The target is the MAGE domain of human melanoma-associated antigen 10: IDEKVTDLVQFLLFKYQMKEPITKAEILESVIRNYEDHFPLLFSEASECMLLVFGIDVKEVDPTGHSFVLVTSLGLTYDGMLSDVQSMPKTGILILILSIVFIEGYCTPEEVIWEALNMMGLYDGMEHLIYGEPRKLLTQDWVQENYLEYRQVPGSDPARYEFLWGPRAHAEIRKMSLLKFLAKVNGSDPRSFPLWYEEA

The starting nanobody, numbered sequentially along its chain: QVQLVESGGGLVQPGGSLRLSCAASGFNFKIYFMTWVRQAPGKGPEWIAVIWPNGSIRRTDSTKGRFTISRDNAKNTLYLQMTSLKPEDTALYYCAKLDYYESPVNPKYRGPGTQVTVSS

Predicted starting complex, target first:
Amino acid sequence: IDEKVTDLVQFLLFKYQMKEPITKAEILESVIRNYEDHFPLLFSEASECMLLVFGIDVKEVDPTGHSFVLVTSLGLTYDGMLSDVQSMPKTGILILILSIVFIEGYCTPEEVIWEALNMMGLYDGMEHLIYGEPRKLLTQDWVQENYLEYRQVPGSDPARYEFLWGPRAHAEIRKMSLLKFLAKVNGSDPRSFPLWYEEA
Amino acid sequence: QVQLVESGGGLVQPGGSLRLSCAASGFNFKIYFMTWVRQAPGKGPEWIAVIWPNGSIRRTDSTKGRFTISRDNAKNTLYLQMTSLKPEDTALYYCAKLDYYESPVNPKYRGPGTQVTVSS
Repeated sequence: IDEKVTDLVQFLLFKYQMKEPITKAEILESVIRNYEDHFPLLFSEASECMLLVFGIDVKEVDPTGHSFVLVTSLGLTYDGMLSDVQSMPKTGILILILSIVFIEGYCTPEEVIWEALNMMGLYDGMEHLIYGEPRKLLTQDWVQENYLEYRQVPGSDPARYEFLWGPRAHAEIRKMSLLKFLAKVNGSDPRSFPLWYEEA
Repeated sequence: QVQLVESGGGLVQPGGSLRLSCAASGFNFKIYFMTWVRQAPGKGPEWIAVIWPNGSIRRTDSTKGRFTISRDNAKNTLYLQMTSLKPEDTALYYCAKLDYYESPVNPKYRGPGTQVTVSS
């Protein structure tokens, strides 16, 4: 089961990179042969991984044809794939970081962000297969994409830094969508976060 | 069931070239990241290059672009083209299948390796 979930995630990533739609028939034939009765569970678990790790939604295009497309989560106009570096979608981590900054009042010491990343196996100064060099990603790439701001805490000596939402995050991310993402991560109803849930 | 079998190693003079091959079976090769890793005696594993299903690559800086990873998805085969070989390239070279969550230097599934020795 776990190996079949991994196979399906790898297949979905491949299809995303090729910008191709997907059918249930392709998945059954190519990925989960001999596990057809497990398709709903396997598909659900793989789709959740695509969202949480890679920031990619698996959306059904035609209910009768069981066809799917892969799109960026939360309507983001960016998936982290750079033209001059091998491309992996990496906005699952971006969404997590933006969520943490949101919970902390839109301004968060970088130590809080690094603590969360360390729990996910991402360490400052250590190359990662999917995310590359995490410090570059946080303090340069995502700052340059205007999703994050990285600034020195006023008056700090030695210098300490903090992350804020950049203007692109403010423009693209809806607070309710982010709360729903957090609830899925924690398995909680979005309304269990009343400090961030505003009556619309 | 995952099977990875390397070949193409051997003794070569400094400045020479070798092409390593890795025959893969027992999994859907075309959708997985693949990597080459080397291990010299008494040293820890050192990843050389990773290749994505779409053919994109990432290489370690330590080989200074002398090694090129490639794949043939139709033949389920991974390659490492090595050029301008130096004595410090002497190591056991093995290929590995990488899941999206794995470290290149500690993969669950790897081959037994092929020895490359660079000596006068």

No binder here was made or tested, and all structures and binding effects are predictions.

The first trial combined F33Y in CDR1 with W52Y and R58Y in CDR2, and the modelled interaction got weaker. Originally, binder F33 lay against target M88 and L129, W52 met target Q86 and M88, and R58 formed a salt bridge with target E127. The variant could not be placed reliably, leaving the cause open. The starting design remained the parent, the design to which new edits were applied.

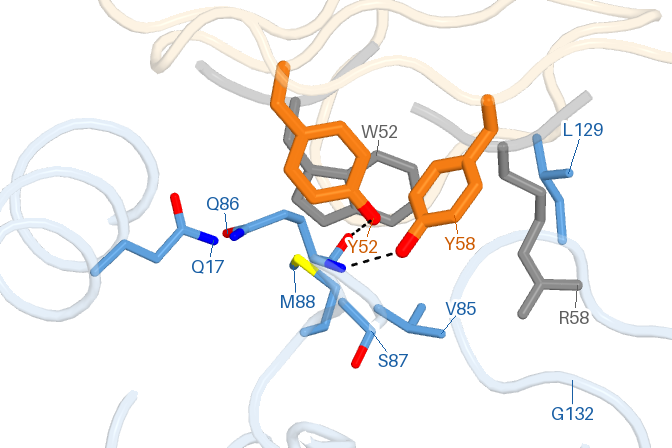
R58Y and W52Y near target V85, Q86, M88 and L129, with old side chains gray, new ones orange and target residues blue. Throughout, dashed lines are the polar contacts of just the one model drawn; some don't hold up in repeat predictions, and the text doesn't count them.

Trial 2 made Y32F in CDR1 with D99N and V105A in CDR3, and was expected to give a weaker binder. Phenylalanine lacks the hydroxyl available to binder Y32 for its hydrogen bond to target D7, a plausible cost. Binder D99 had touched target T6, while V105 had no consistent partner. No dependable structure emerged to separate these effects.

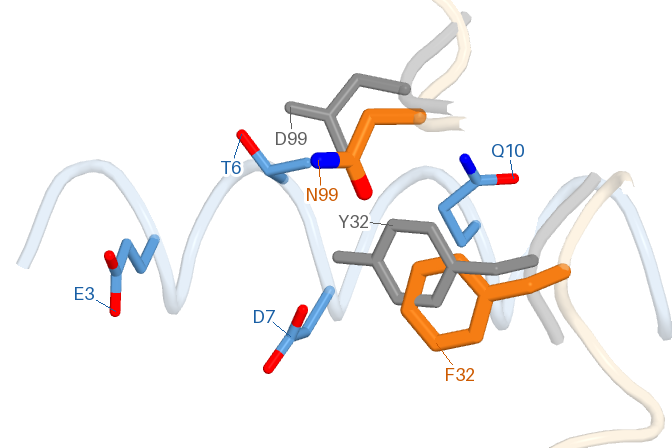
Y32F and D99N beside target E3, T6, D7 and Q10.

With F33Y, P53G and R58Y in trial 3, the modelled interaction became slightly stronger. Binder Y58 replaced the salt bridge to target E127 with a hydrogen bond and rested against both E127 and V85. Binder Y33 kept target L129 but lost M88. In CDR2, G53 only grazed target F14, which binder K30 now contacted. No edit could be credited alone, and all three entered the parent.

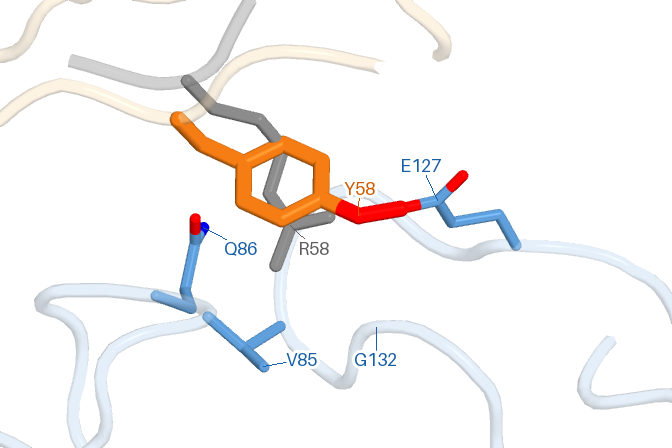
R58Y with target V85, Q86, E127 and G132.

Trial 4, N54H and Y58S in CDR2, left the modelled interaction about the same. Histidine met target Q17 as asparagine had. The small S58 gave up target E127 but hydrogen-bonded to the V85 backbone. New hydrogen bonds from binder W52 to target S87, and between the backbones of binder I57 and target D84, may have compensated. The parent was kept.

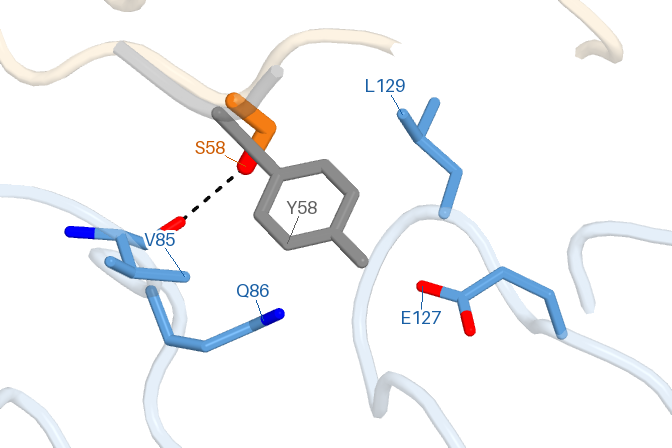
Y58S with target V85, Q86, E127 and L129.

The CDR2 pair W52Y and I57T weakened the modelled interaction in trial 5 and was dropped. Binder W52 had rested on target Q17 and M88; tyrosine met S87 and M88 and hydrogen-bonded to the L129 backbone. Binder T57 only brushed target V85. Elsewhere, binder Y33 lost target L129, and binder D61 approached target E127, where repulsion between negative charges may have offset the gains.

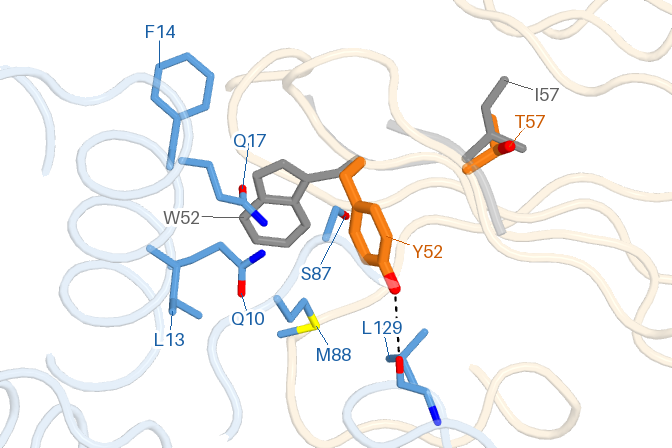
W52Y and I57T with target Q17, S87, M88 and L129.

Trial 6 made W52S alone, and the result was expected to be a much weaker binder. It had no trustworthy placement on the target. Serine is probably too small and polar to replace the broad ring that had covered target Q17 and M88, and tryptophan stayed.

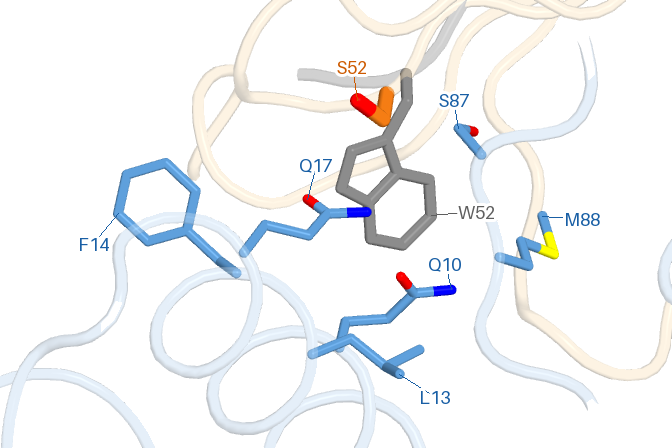
W52S among target F14, Q17, S87 and M88.

Y33V and G53F followed in trial 7, making the modelled interaction far weaker. In the parent, Y33 leaned on target L129 and G53 scarcely reached target F14. Valine may have been too short, or phenylalanine too bulky for a glycine site, but the complex was too uncertain to tell. Neither was kept.

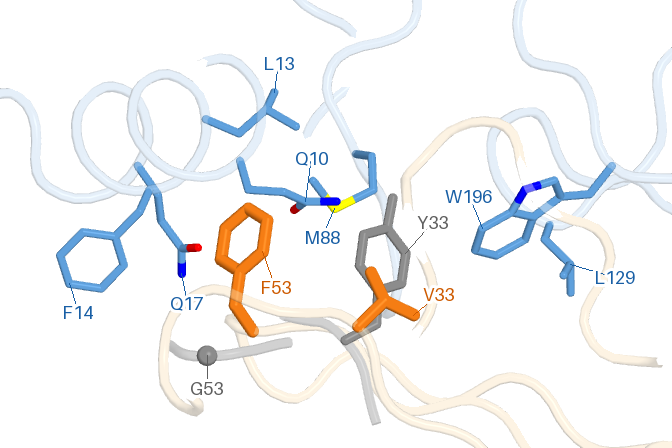
G53F and Y33V near target F14, Q17, M88 and L129.

Trial 8 edited every CDR, with Y32H, Y58I and Y101D, and a much weaker binder was expected. The replaced tyrosines had, respectively, hydrogen-bonded to target D7, hydrogen-bonded to target E127 and touched target T6. Disturbing these sites together may have been too costly, though no reliable structure showed how. The parent stood.

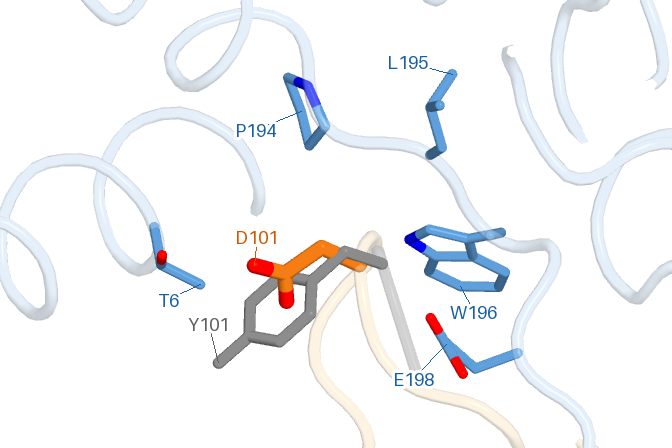
Y101D near target T6, P194, L195 and E198.

The single CDR1 edit Y33N strengthened the modelled interaction in trial 9 and was carried forward. Tyrosine had lain against target L129, whereas asparagine only skimmed target M88, so the residue's own contacts did not explain the gain. A smaller side chain may have let its neighbours settle differently: in this new parent, binder W47, W52 and P104 all reached target L129.

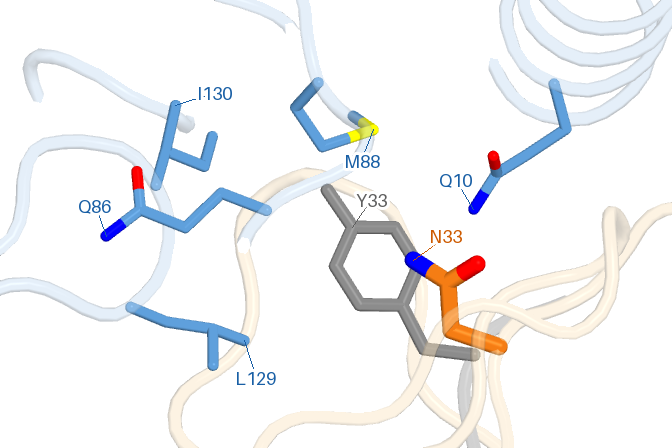
Y33N with target Q10, M88 and L129.

Trial 10 applied W52Y and I57T to the new parent, with essentially no change in the modelled interaction. Binder Y52 covered target S87, M88 and L129 as tryptophan had, and added Q86, while T57 lightly touched target D84 and V85. Binder N54 and S56 gained hydrogen bonds to target S87, but W47 and P104 lost target L129. The pair was not adopted, though its milder effect than in trial 5 suggested a dependence on binder position 33.

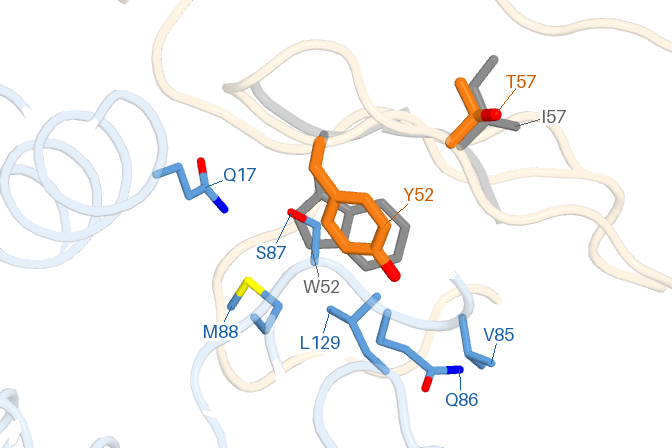
W52Y and I57T with target V85, Q86, S87, M88 and L129.

N33Y with W52Y, in trial 11, was expected to yield a weaker binder and was discarded. Binder Y33 met target M88, and Y52 covered the same patch as in trial 10. Binder W47 and P104 again lost target L129, and N54 traded target Q17 for S87. Together with trials 1 and 5, this hinted that tyrosines at both 33 and 52 combine poorly.

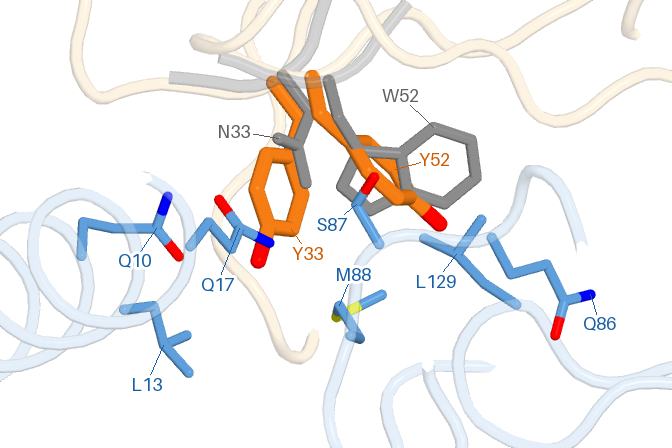
W52Y and N33Y near target Q86, S87, M88 and L129.

Trial 12 paired N33Y with Y101L in CDR3, and the modelled interaction grew slightly stronger. Binder Y33 now sat against target Q10 and M88. Where Y101 had only grazed target T6, P194 and L195, leucine settled on the nonpolar ring of P194. Binder N54 and S56 also gained hydrogen bonds to target S87. This design became the parent. It differed from the trial 3 parent only by Y101L, pointing to leucine as the useful change.

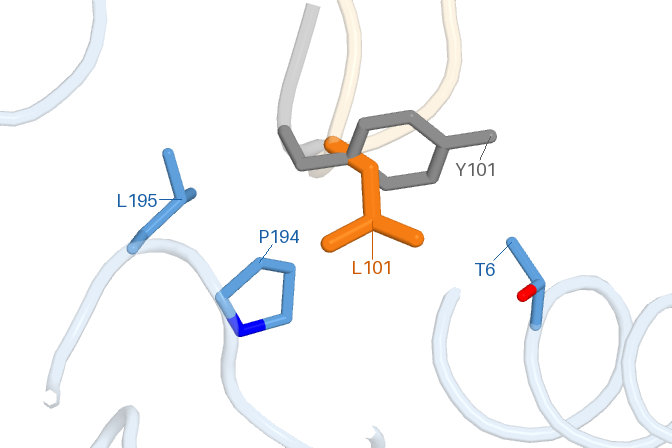
Y101L beside target T6, P194 and L195.

The modelled interaction weakened in trial 13, which combined K30I in CDR1 with D99S and L101H in CDR3. Binder I30 kept target F14, S99 met target Q10 instead of T6, and H101 retained target P194 while hydrogen-bonding to T6. The cost may have arisen in CDR2, where W52 lost target L129, and N54 and S56 lost their bonds to target S87. None of the edits was kept.

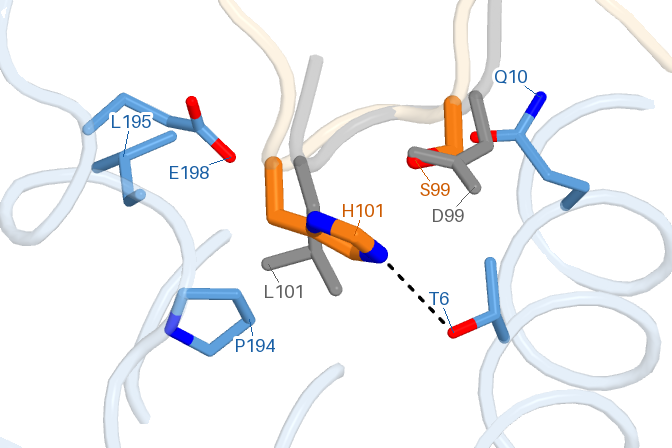
L101H and D99S with target T6, Q10 and P194.

Trial 14 introduced W52L and D99N; the modelled interaction held roughly steady, and the parent was retained. Leucine kept target M88 but not L129, and binder N99 touched target T6 as aspartate had. Set beside W52S, this suggested that position 52 needed nonpolar bulk more than an aromatic ring. The charge at 99 appeared dispensable here.

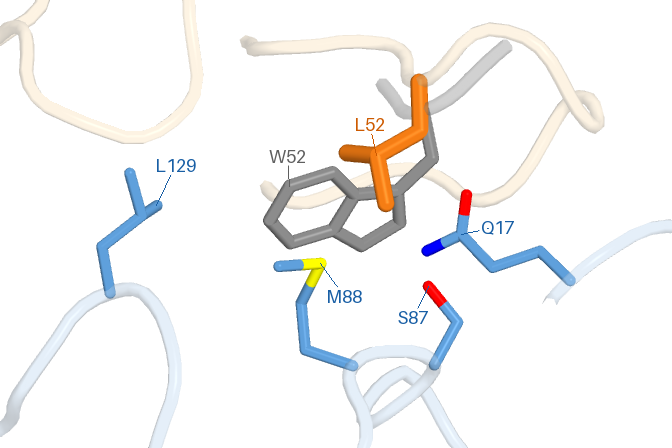
W52L with target Q17, S87, M88 and L129.

A far weaker binder was expected from I31T, N54A and D99H in trial 15. In CDR1, I31 had nestled against target Q10, F11 and F14, a largely aromatic patch probably less suited to polar threonine. Alanine could not reproduce the N54 side chain's bond to target S87, and histidine added bulk where D99 met target T6. With no credible placement, the cause stayed unresolved, and the edits were dropped.

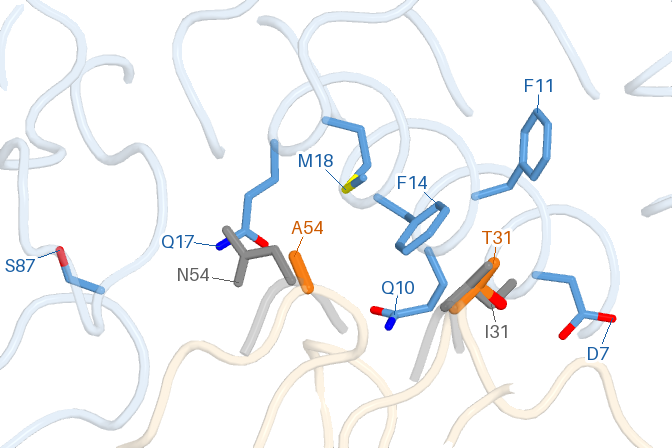
I31T and N54A near target Q10, F11, F14 and S87.

Trial 16 made V50L in CDR2 with Y100S and K108R in CDR3, and the modelled interaction became much weaker. Binder Y100 had reached target T6 and a hydrophobic cluster of V9, L13, C49 and F54. Serine hydrogen-bonded to target Q10 and touched M88 but kept only F54 of that cluster, and the nanobody shifted. Binder L50 still met target L129, while R108 lost only a marginal contact with target E3. Losing the ring was the likeliest cause, although it was not isolated. The parent stayed.

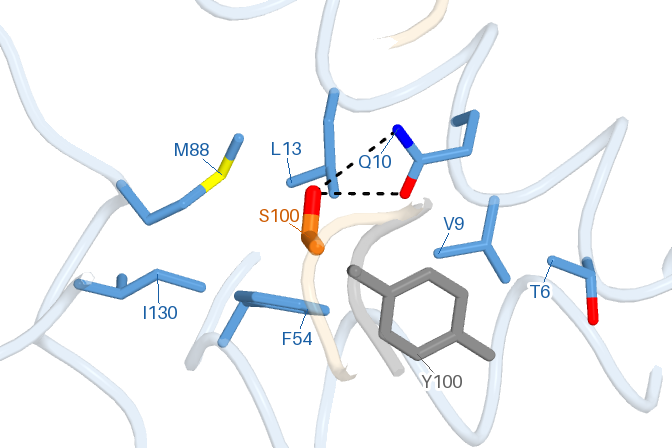
Y100S among target V9, Q10, L13, F54 and M88.

Y33M alone weakened the modelled interaction in trial 17 and was set aside. Methionine lay on target L129 instead of Q10 and M88. Binder N54 and S56 switched their hydrogen bonds from target S87 to Q86, and Y100 lost target L13. As with asparagine, position 33 seemed to act partly through the seating of other residues.

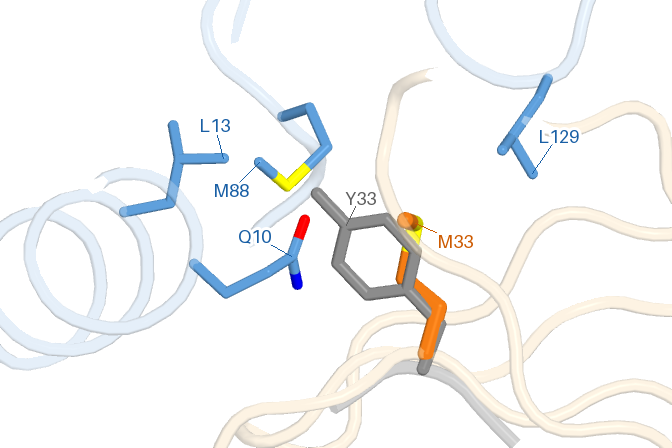
Y33M with target Q10, L13, M88 and L129.

In trial 18, N54S in CDR2 probably made the modelled interaction weaker. The shorter serine lost the hydrogen bond to target S87 and only brushed F14, Q17 and M18. Binder S56 also lost target S87, and K30 left target F14. New contacts, including a bond from binder W52 to target S87, apparently fell short of compensating, and N54 was retained.

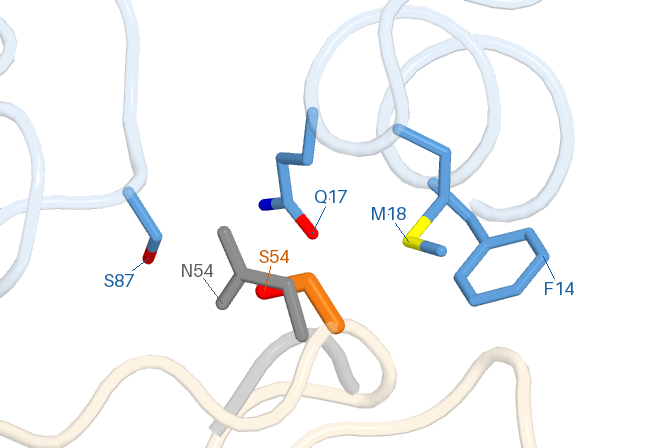
N54S with target F14, Q17, M18 and S87.

The best design came from trial 12 and carried F33Y, P53G, R58Y and Y101L. It was expected to be a much stronger binder than the starting nanobody, with moderate confidence in its predicted interface.

Its sequence: QVQLVESGGGLVQPGGSLRLSCAASGFNFKIYYMTWVRQAPGKGPEWIAVIWGNGSIYRTDSTKGRFTISRDNAKNTLYLQMTSLKPEDTALYYCAKLDYLESPVNPKYRGPGTQVTVSS

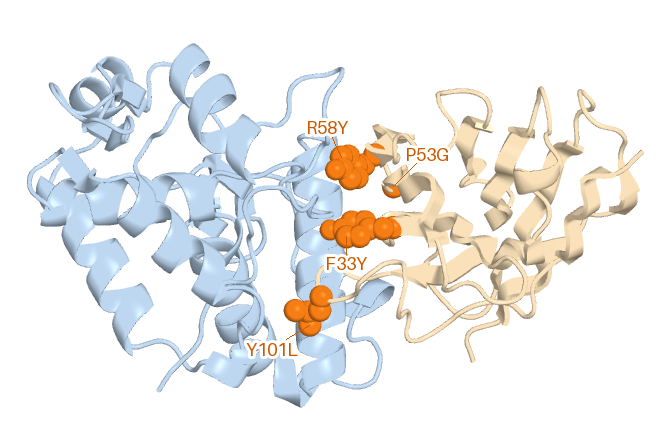
The final complex, with the target pale blue, the binder pale orange and side chains that differ from the start as orange spheres.

The predictions favored a binder that covers this target's nonpolar patches: a hydrophobic I31 against target F11 and F14, a large aromatic Y100 against target V9, L13, C49 and F54, and leucine at 101 on target P194. Target M88 and L129 were best served by nonpolar bulk at binder position 52, supported by V50 and P104. Around these, the favored polar contacts were hydrogen bonds from binder Y32 to target D7, N54 and S56 to target S87, Y58 to target E127, and the backbones of I31 and Y100 to target Q10. At binder position 33, asparagine outperformed tyrosine alongside Y101, and tyrosine outperformed methionine alongside L101.

The predictions argued against serine at 52, methionine at 33, tyrosine at both 33 and 52, and probably serine at 54. Small polar residues at 31 or 100, replacement of Y32 and a bulky ring at 53 also looked unfavorable, though each was seen only alongside other edits.